The target was a bacterial plasmid stabilization protein, or possibly one domain of it: MTYAVQILPVAARAIRKLSPEAKRRVQAMIELLEDDPRPPAAKKLTARPEWRVRSGDYRLLYRIEDAVLTVTIVDAGHRREIYR

The starting binder was an antibody Fv: VH: EVQLVESGGGLVQPGGSLRLSCAASGFNFSTKTMNWVRQAPGKGLEWVGEILSKLMEYTTHYAESVKGRFTISRDDSKNSLYLQMNSLKTEDTAVYYCARGFWGSSTRGRPGTYMDPWGQGTTVTVSS VL: DIVMTQTPLSLSVTPGQPASISCKSSQSLLNSDGGASLNWVLQKPGQSPQRLIYEVSNRASGVPDRFSGSGSGTDFTLKISRVEAEDVGVYYCMQMLGDPTFGQGTKLEIK

Backbone model:
């Protein structure tokens, strides 16, 4: 079952500023979520509607809408900096 | 069935140009990273470059040996990947493969990185 | 670029015997979550390359369990517990931590 992936404008701007290596990591995480929005190590965040997935030093924050098979990327970047 | 089919190879003189195509089918092409990899006669594999999805603004990366001479592009409406090769040199003689970047889950909860599938290849010969 | 060095470059094995291929990287492939983007690719005679093992130790679909990968940091190993005739070909290690680079390849032949 394949999910569509959307990116909020603010997340898209954050992604554009990433290094080439970071963009590869974000691309990889998005491809994973297209096939499985809840991989084994994905984490539902406490007190927020978002989920988190990581690759190397980078992570992706996203929302899942199962009824329309859609994942929405809300933030991306270095794992120490994107909660805010 | 997932398939990648390269075309456009041929004989070209040094300094010439050639454009390769890779037709994709059986998967959602528009969301995947795509790669070009080459293999000189009797030699090993050498990565040429990649192009990311539209969501990553079609960002491209190239091996140093081809930077400035080769351009990767894609047309998602045609499920097609391209390699424009300019200022060709004899050392560019190789079989050229397209390969899909593919991401599977790992036990550590991050995506795996690898290439699968690979096309059958198309041969480029750069010779006087 | 990260340089990948394979040993041996050629291997001749009696059917049913084990084989082992070493791959060393010029810098650590370890990332902060403990994983590594180290892959093994097989090119059988007359064929295009195919995925064999990804992320050090994960077998691709359809790959027999006689194939195993291990290692960490800069040192990685592919093992075949019992070589069969269908295993002939050239084995490449490949890293994808940075711009992808391949080892030189190891040609496996049946003795």
């Amino acid at each position: 079952m394949t999910y569509a992936v959307q990116i909020l404008p603010v997340a898209a701007r954050a992604i554009r500023k990433l290094s080439p290596e970071a963009k590869r990591r974000v691309q990889a995480m998005i491809e994973l979520l297209e096939d499985d929005p809840r991989p084994p190590a994905a984490k539902k965040l406490t007190a927020r509607p978002e989920w988190r997935v990581r690759s190397g030093d980078y992570r992706l924050l996203y929302r899942i809408e199962d009824a329309v098979l859609t994942v929405t990327i809300v933030d991306a970047g270095h794992r120490r900096e994107i909660y805010r | 069935e997932v398939q990648l089919v390269e075309s456009g190879g041929g004989l070209v003189q040094p300094g010439g140009s050639l454009r390769l195509s890779c037709a994709a089918s059986g998967f959602n092409f528009s969301t995947k990273t795509m790669n070009w990899v080459r293999q000189a006669p009797g030699k090993g594999l050498e990565w040429v470059g990649e192009i990311l999805s539209k969501l990553m603004e079609y960002t491209t990366h190239y091996a140093e040996s081809v930077k400035g001479r080769f351009t990767i592009s894609r047309d998602d409406s045609k499920n097609s990947l391209y390699l424009q090769m300019n200022s060709l040199k004899t050392e560019d003689t190789a079989v050229y493969y397209c390969a899909r970047g593919f991401w599977g889950s790992s036990t550590r909860g991050r995506p795996g990185t690898y290439m699968d599938p690979w096309g059958q290849g198309t041969t480029v010969t750069v010779s006087s | 670029d990260i340089v990948m060095t394979q040993t041996p470059l050629s291997l001749s094995v009696t059917p049913g015997q084990p084989a082992s291929i070493s791959c060393k990287s010029s810098q650590s492939l370890l990332n902060s979550d403990g994983g590594a983007s180290l892959n093994w690719v097989l090119q059988k005679p007359g064929q295009s390359p195919q995925r064999l093992i990804y992320e050090v130790s994960n077998r691709a679909s359809g790959v027999p369990d006689r194939f195993s990968g291990s290692g960490s940091g800069t040192d990685f190993t592919l093992k075949i517990s019992r070589v069969e005739a269908e295993d002939v070909g050239v084995y490449y290690c490949m890293q994808m931590l940075g711009d992808p680079t391949f080892g030189q390849g190891t040609k496996l032949e049946i003795k």

The site centred on the target's helical stretch from Pro20 to Glu34, flanked by Val5, Ile7, Ile15 and Arg16 and by a strand and loop spanning Arg54 to Asp57. Numbering is sequential along each chain. Binder residues carry VH or VL, and residues without either belong to the target. None of these binders was made or assayed; all structures and outcomes were computed. Each step was built on and compared with the best design so far, the incumbent.

What VH p.Gly109Ala with VH p.Pro111Val did to predicted binding was leave it about as it was. In CDR-H3, the proline had rested on Leu32 and Ser55. Valine added Ala28, Met29 and backbone hydrogen bonds to Arg25 and Ser55, while the alanine only grazed the target. The extra contacts brought no evident gain, and the start remained the incumbent.

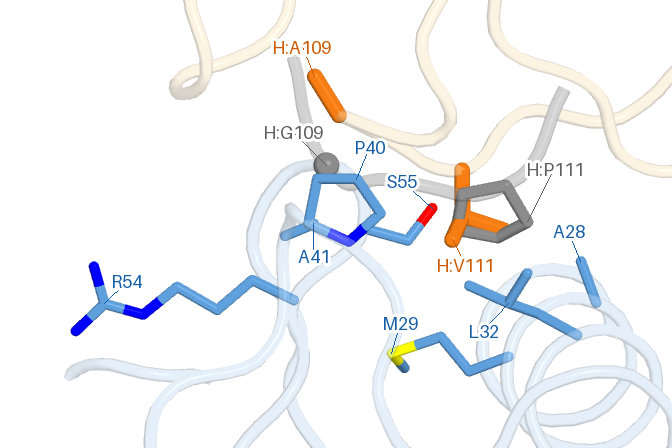
VH p.Pro111Val and VH p.Gly109Ala near Ala28, Leu32, Ala41 and Ser55, with old side chains gray, new ones orange and target residues blue. In every panel, a dashed line is a polar contact in that particular model; the text counts only contacts that most of the models share.

Scoring of VH p.Met56Asp placed its predicted binding far below the incumbent's. This CDR-H2 methionine had lain against Ile15, Val26 and Gln27, and the variant could not be placed reliably. Burying a charge in that largely nonpolar patch was probably too costly.

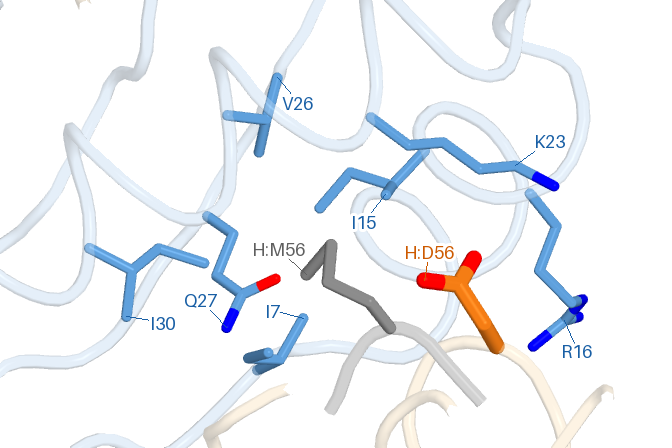
VH p.Met56Asp with Ile15, Val26, Gln27 and Ile30.

The complex bearing VH p.Gly101Asp and VH p.Gly104Asn was predicted to be far looser than the incumbent's. These CDR-H3 glycines had only brushed Glu31 and Leu32, and no trustworthy pose emerged for the variant. Repulsion from Glu31 or the loss of backbone shapes open to glycine could have been responsible.

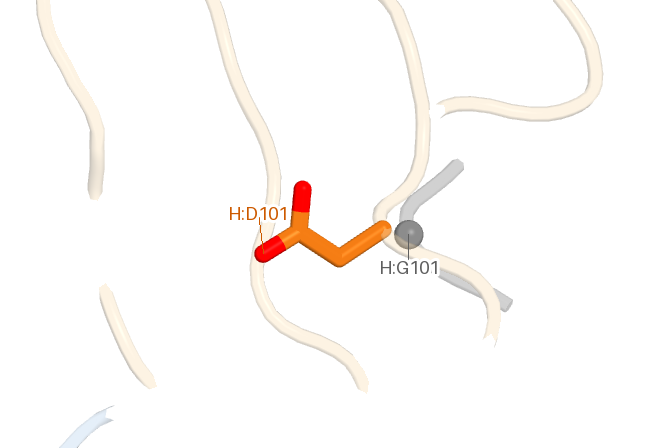
VH p.Gly101Asp, with no target residue near enough to draw.

Computationally, the binder carrying VH p.Asn28Thr and VH p.Ser105Leu bound favorably compared with the incumbent, and replaced it. In CDR-H3, leucine packed against Leu32, which serine had hardly reached. CDR-H1 lost its bonds to Glu34, including the asparagine's, and VH Lys32 switched its salt bridge to Glu31. The new hydrophobic contact was a plausible source of the gain, though neither mutation was tried alone.

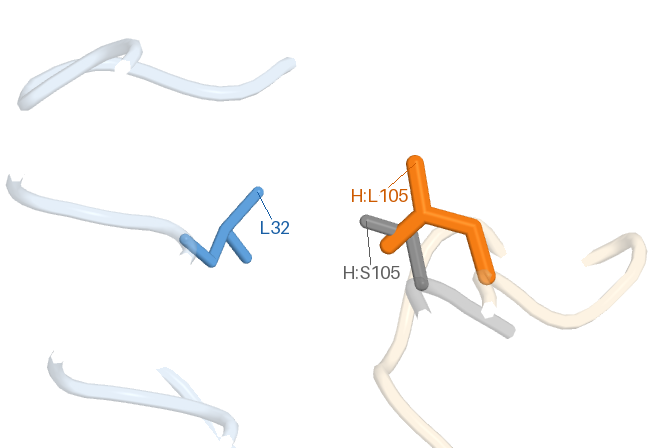
VH p.Ser105Leu beside Leu32, with the old binder overlaid on the new pose.

Relative to the incumbent, VL p.Asp33His with VL p.Met96Gln made the modelled interaction weaker. The CDR-L1 histidine leaned on Ser55, where aspartate had skimmed Gly56 and Arg79. In CDR-L3, glutamine lost the methionine's packing and backbone hydrogen bond with Arg24. The pose shifted too, so the cost could not be assigned to one position.

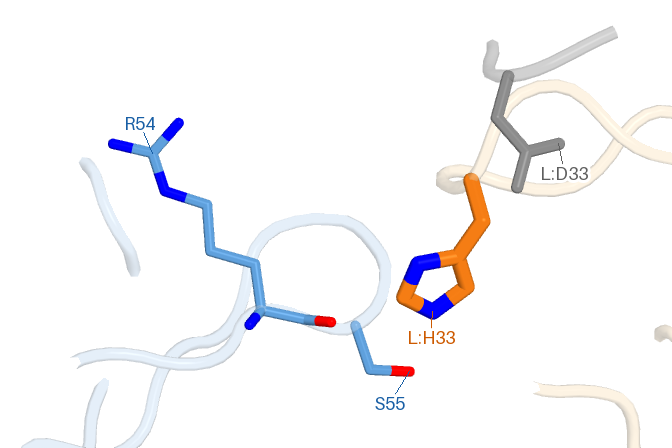
VL p.Asp33His near Arg54 and Ser55, with the old binder overlaid on the new pose.

With VL p.Gly98Val, predicted binding weakened. The backbone of this CDR-L3 glycine had hydrogen-bonded to Arg24, whereas valine scarcely met that residue and the binder moved. A branched side chain probably disfavored the local shape needed for that bond.

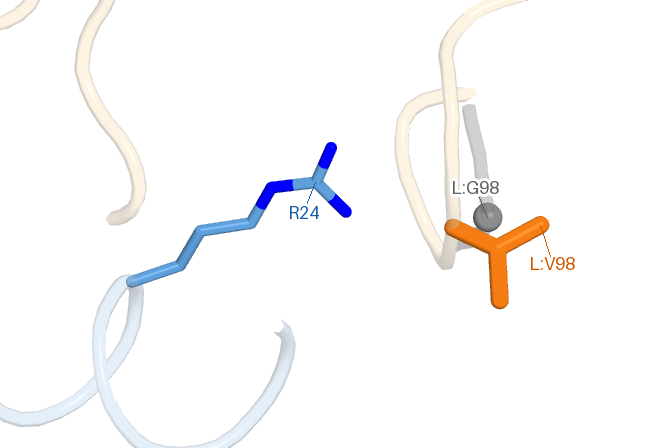
VL p.Gly98Val beside Arg24, with the old binder overlaid on the new pose.

What VH p.Gly109Ser and VL p.Asp33Ser did to computed binding was weaken it. The glycine had been at the fringe of Ala41, and the aspartate of Gly56 and Arg79. Neither serine held a contact. The pose shifted and VH Lys32 lost its salt bridge to Glu31, suggesting an indirect cost.

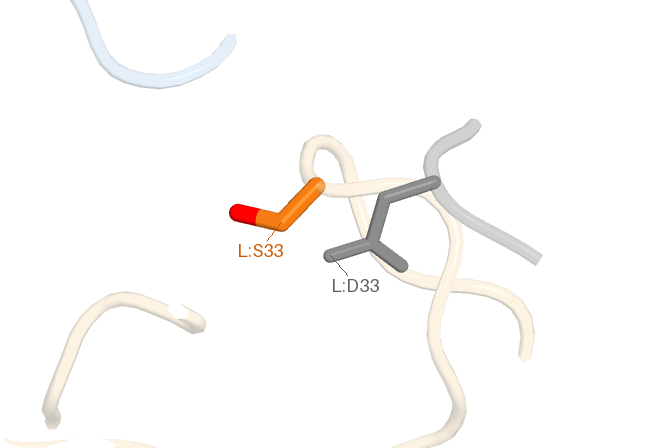
VL p.Asp33Ser, with the old binder overlaid on the new pose and no target residue in drawing range.

Scoring of VH p.Ser53Asn placed it above the incumbent in predicted binding, and it was carried forward. The CDR-H2 serine had hydrogen-bonded to Gln27. Asparagine bonded to it through the backbone and also packed against it. A somewhat larger polar residue apparently fitted better, despite some packing lost elsewhere.

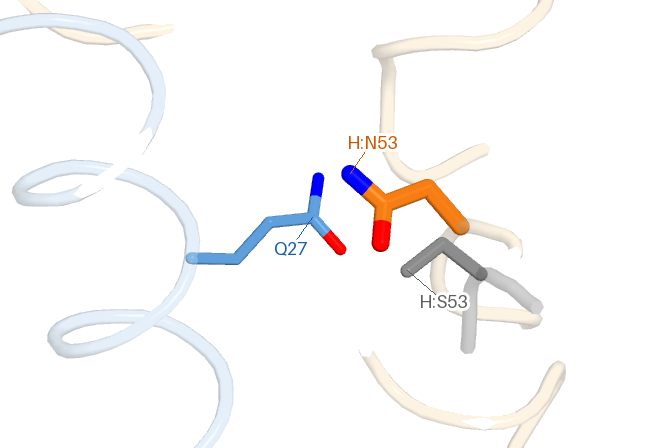
VH p.Ser53Asn beside Gln27.

The complex bearing VL p.Glu55Val and VL p.Leu97Arg was expected to be far looser than the incumbent's. Valine removed the CDR-L2 salt bridge to Arg25. The CDR-L3 arginine, replacing a leucine that had grazed Glu21, formed a new one with Asp57. That seemingly could not make up for losing the acid at Arg25, along with VH contacts to Arg24, Ala28 and Glu31.

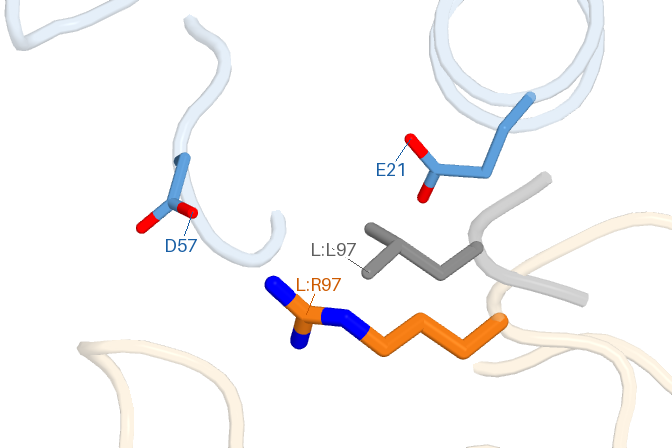
VL p.Leu97Arg with Glu21 and Asp57.

Computationally, the binder carrying VH p.Thr31Arg and VH p.Thr59Glu bound comparably to the incumbent, which stayed. The CDR-H1 arginine kept the backbone bond to Gln27 and added salt bridges to Glu34 and Asp35. The CDR-H2 glutamate paired with Lys23, which threonine had hardly touched. Such ion pairs may only have repaid the cost of shedding water and ordering long side chains.

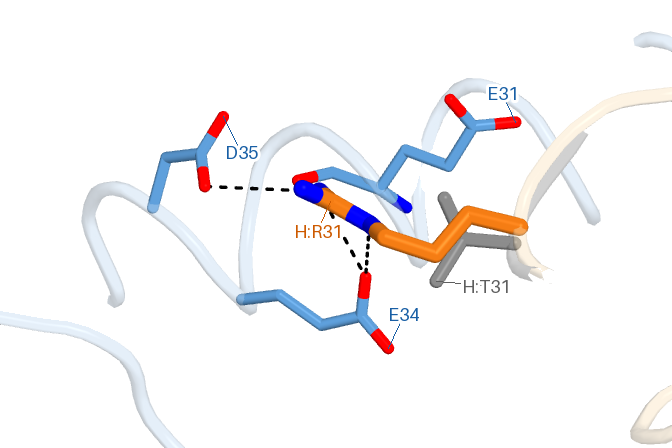
VH p.Thr31Arg with Glu31, Glu34 and Asp35.

Relative to the incumbent, VH p.Thr31Tyr made the predicted interaction weaker. Tyrosine made the same backbone hydrogen bond to Gln27 as threonine, and its ring added nothing. The contacts did not explain the drop.

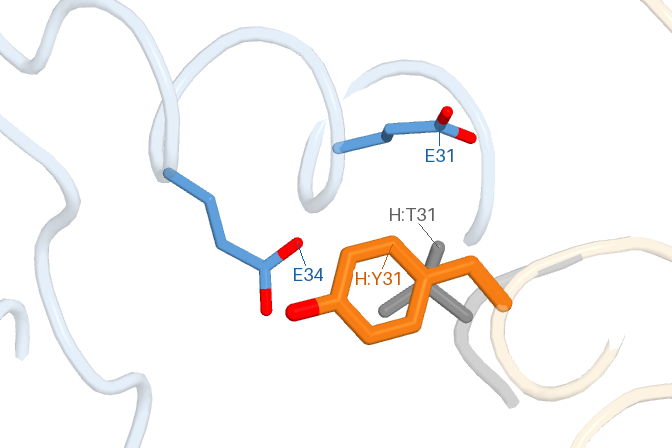
VH p.Thr31Tyr near Glu31 and Glu34.

With VH p.Pro111Val alone, modelled binding held steady, and the proline stayed. In this incumbent it already contacted Ala28, Met29, Leu32 and Ser55. Valine gave up Leu32 and gained a backbone-to-backbone bond with Arg54, so either compact nonpolar residue appeared to serve.

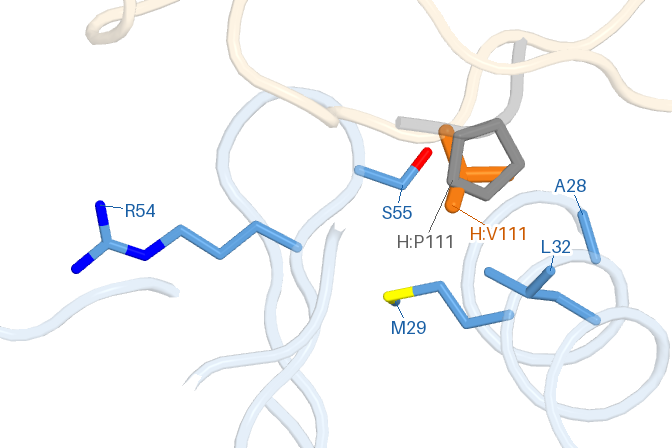
VH p.Pro111Val among Ala28, Met29, Leu32, Arg54 and Ser55.

What VH p.Thr33Asn did to predicted binding was leave it essentially unchanged, and it was not kept. Both the old and new CDR-H1 residues hydrogen-bonded to Gln27. VH Asn53 lost its hold on that glutamine while VH Thr113 gained packing against Arg25, perhaps an even trade.

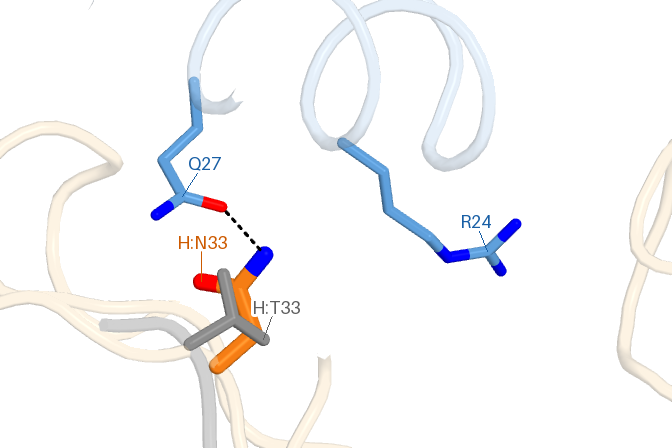
VH p.Thr33Asn with Arg24 and Gln27.

Scoring of VH p.Trp103Val with VH p.Gly109Pro placed the pair below the incumbent in expected binding. The CDR-H3 tryptophan had covered Ala28, Glu31 and Leu32 and hydrogen-bonded to Glu31, while valine reached only Ala28. Proline lost the glycine's faint contact with Ala41. Reduced coverage, a stiffened loop or both could have accounted for the result.

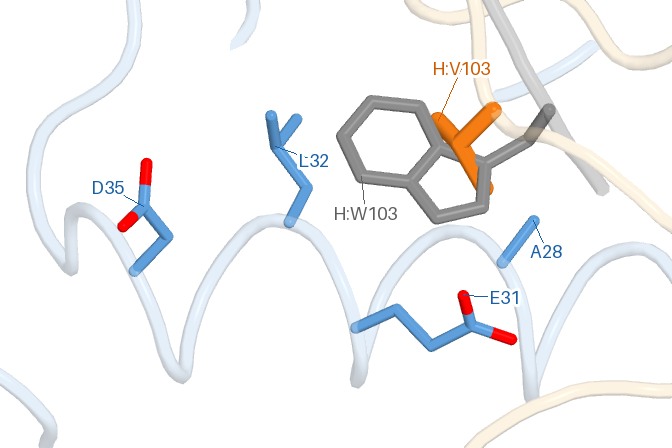
VH p.Trp103Val with Ala28, Glu31, Leu32 and Asp35.

The complex bearing VH p.Arg110Gln and VL p.Met96Phe was predicted to be little different from the incumbent's, and neither mutation was retained. In CDR-H3, glutamine still packed against Arg54 without the arginine's like charge. Phenylalanine kept the backbone bond to Arg24 but lost the methionine's packing there. The effects may have been small or may have cancelled.

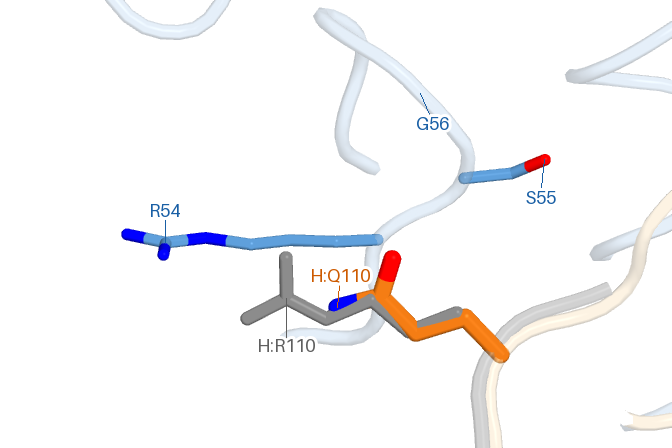
VH p.Arg110Gln near Arg54, Ser55 and Gly56.

Computationally, the binder carrying VH p.Met56Pro bound very unfavorably compared with the incumbent. Proline retained Ile15 and Lys23 but lost Val26 and Gln27, and the pose moved. Being nonpolar was evidently not enough: the position probably also needed methionine's reach or a less constrained backbone.

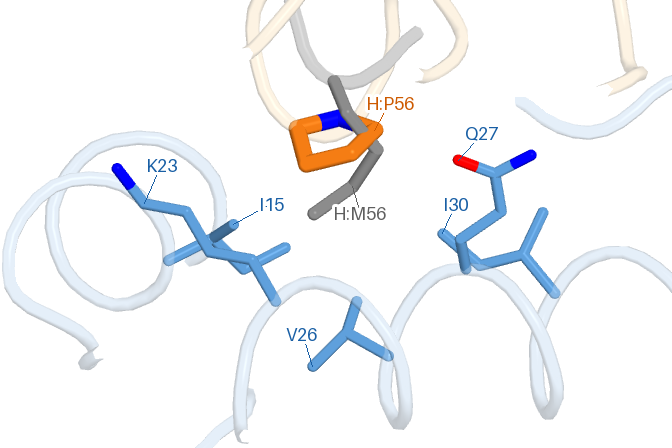
VH p.Met56Pro with Ile15, Lys23, Val26 and Gln27.

Relative to the incumbent, VH p.Thr33Ala with VH p.Trp103Val made the predicted interaction stronger, and both were kept. Alanine gave up the threonine's hydrogen bond to Gln27, and valine sat against Ala28 and Glu31 without the tryptophan's hydrogen bond or Leu32 contact. Meanwhile VH Leu52 gained Arg24 and Gln27, and VH Thr59 gained Pro20. Two smaller side chains may have let CDR-H2 settle closer to the helix. The same valine had lost when paired with VH p.Gly109Pro, and neither mutation here could be credited alone.

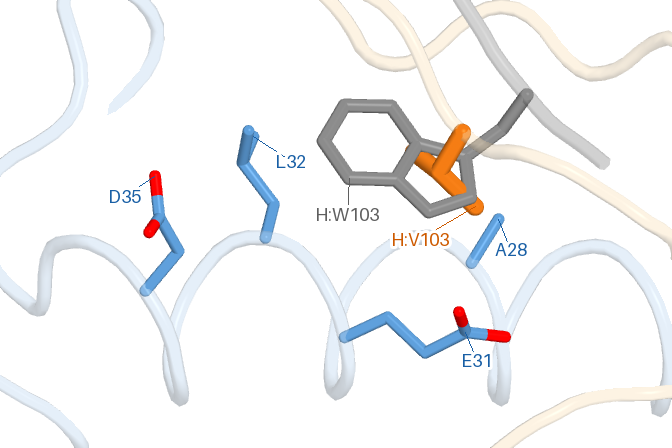
VH p.Trp103Val alongside Ala28, Glu31, Leu32 and Asp35.

That step gave the best design overall, with a confidently modelled interface and predicted binding far better than the start's. It carried p.Asn28Thr, p.Thr33Ala, p.Ser53Asn, p.Trp103Val and p.Ser105Leu, all in VH: VH: EVQLVESGGGLVQPGGSLRLSCAASGFTFSTKAMNWVRQAPGKGLEWVGEILNKLMEYTTHYAESVKGRFTISRDDSKNSLYLQMNSLKTEDTAVYYCARGFVGLSTRGRPGTYMDPWGQGTTVTVSS VL: DIVMTQTPLSLSVTPGQPASISCKSSQSLLNSDGGASLNWVLQKPGQSPQRLIYEVSNRASGVPDRFSGSGSGTDFTLKISRVEAEDVGVYYCMQMLGDPTFGQGTKLEIK

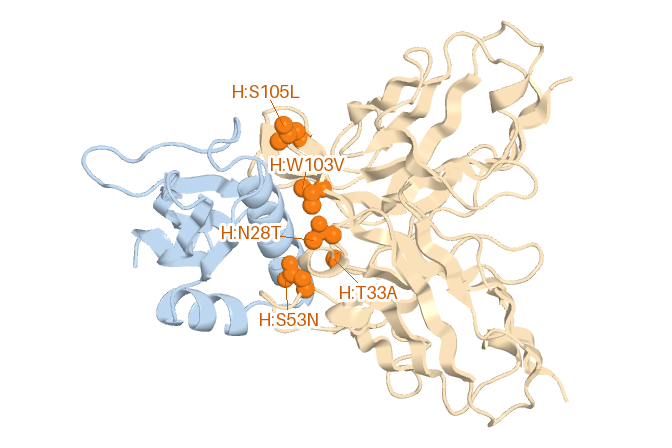
The whole final complex, with the target pale blue, the binder pale orange and side chains that differ from the start as orange spheres.

For this target, the predictions favored a long, flexible, nonpolar side chain at VH 56, where methionine lay against Ile15, Lys23, Val26 and Gln27. Nearby, they preferred asparagine to serine at VH 53 for Gln27, with VH Leu52 on the helix and VH Leu55 on Val5 and Ile7. Over the face formed by Ala28, Met29 and Leu32, they favored nonpolar CDR-H3 residues: leucine at VH 105, proline or valine at VH 111, and valine at VH 103 when paired with alanine at VH 33. The best model also held salt bridges from VH Lys32 to Glu31, VH Glu50 to Arg24 and VH Glu57 to Arg16, plus backbone bonds from VL Met96 and VL Gly98 to Arg24.

The predictions argued against aspartate or proline at VH 56, valine at VL 98 and tyrosine at VH 31. On the less direct evidence of paired mutations, they also argued against replacing VH Gly101 and VH Gly104, putting serine or proline at VH 109, or removing the acids at VL 33 and VL 55. Extra salt bridges at the rim of the site brought no predicted gain.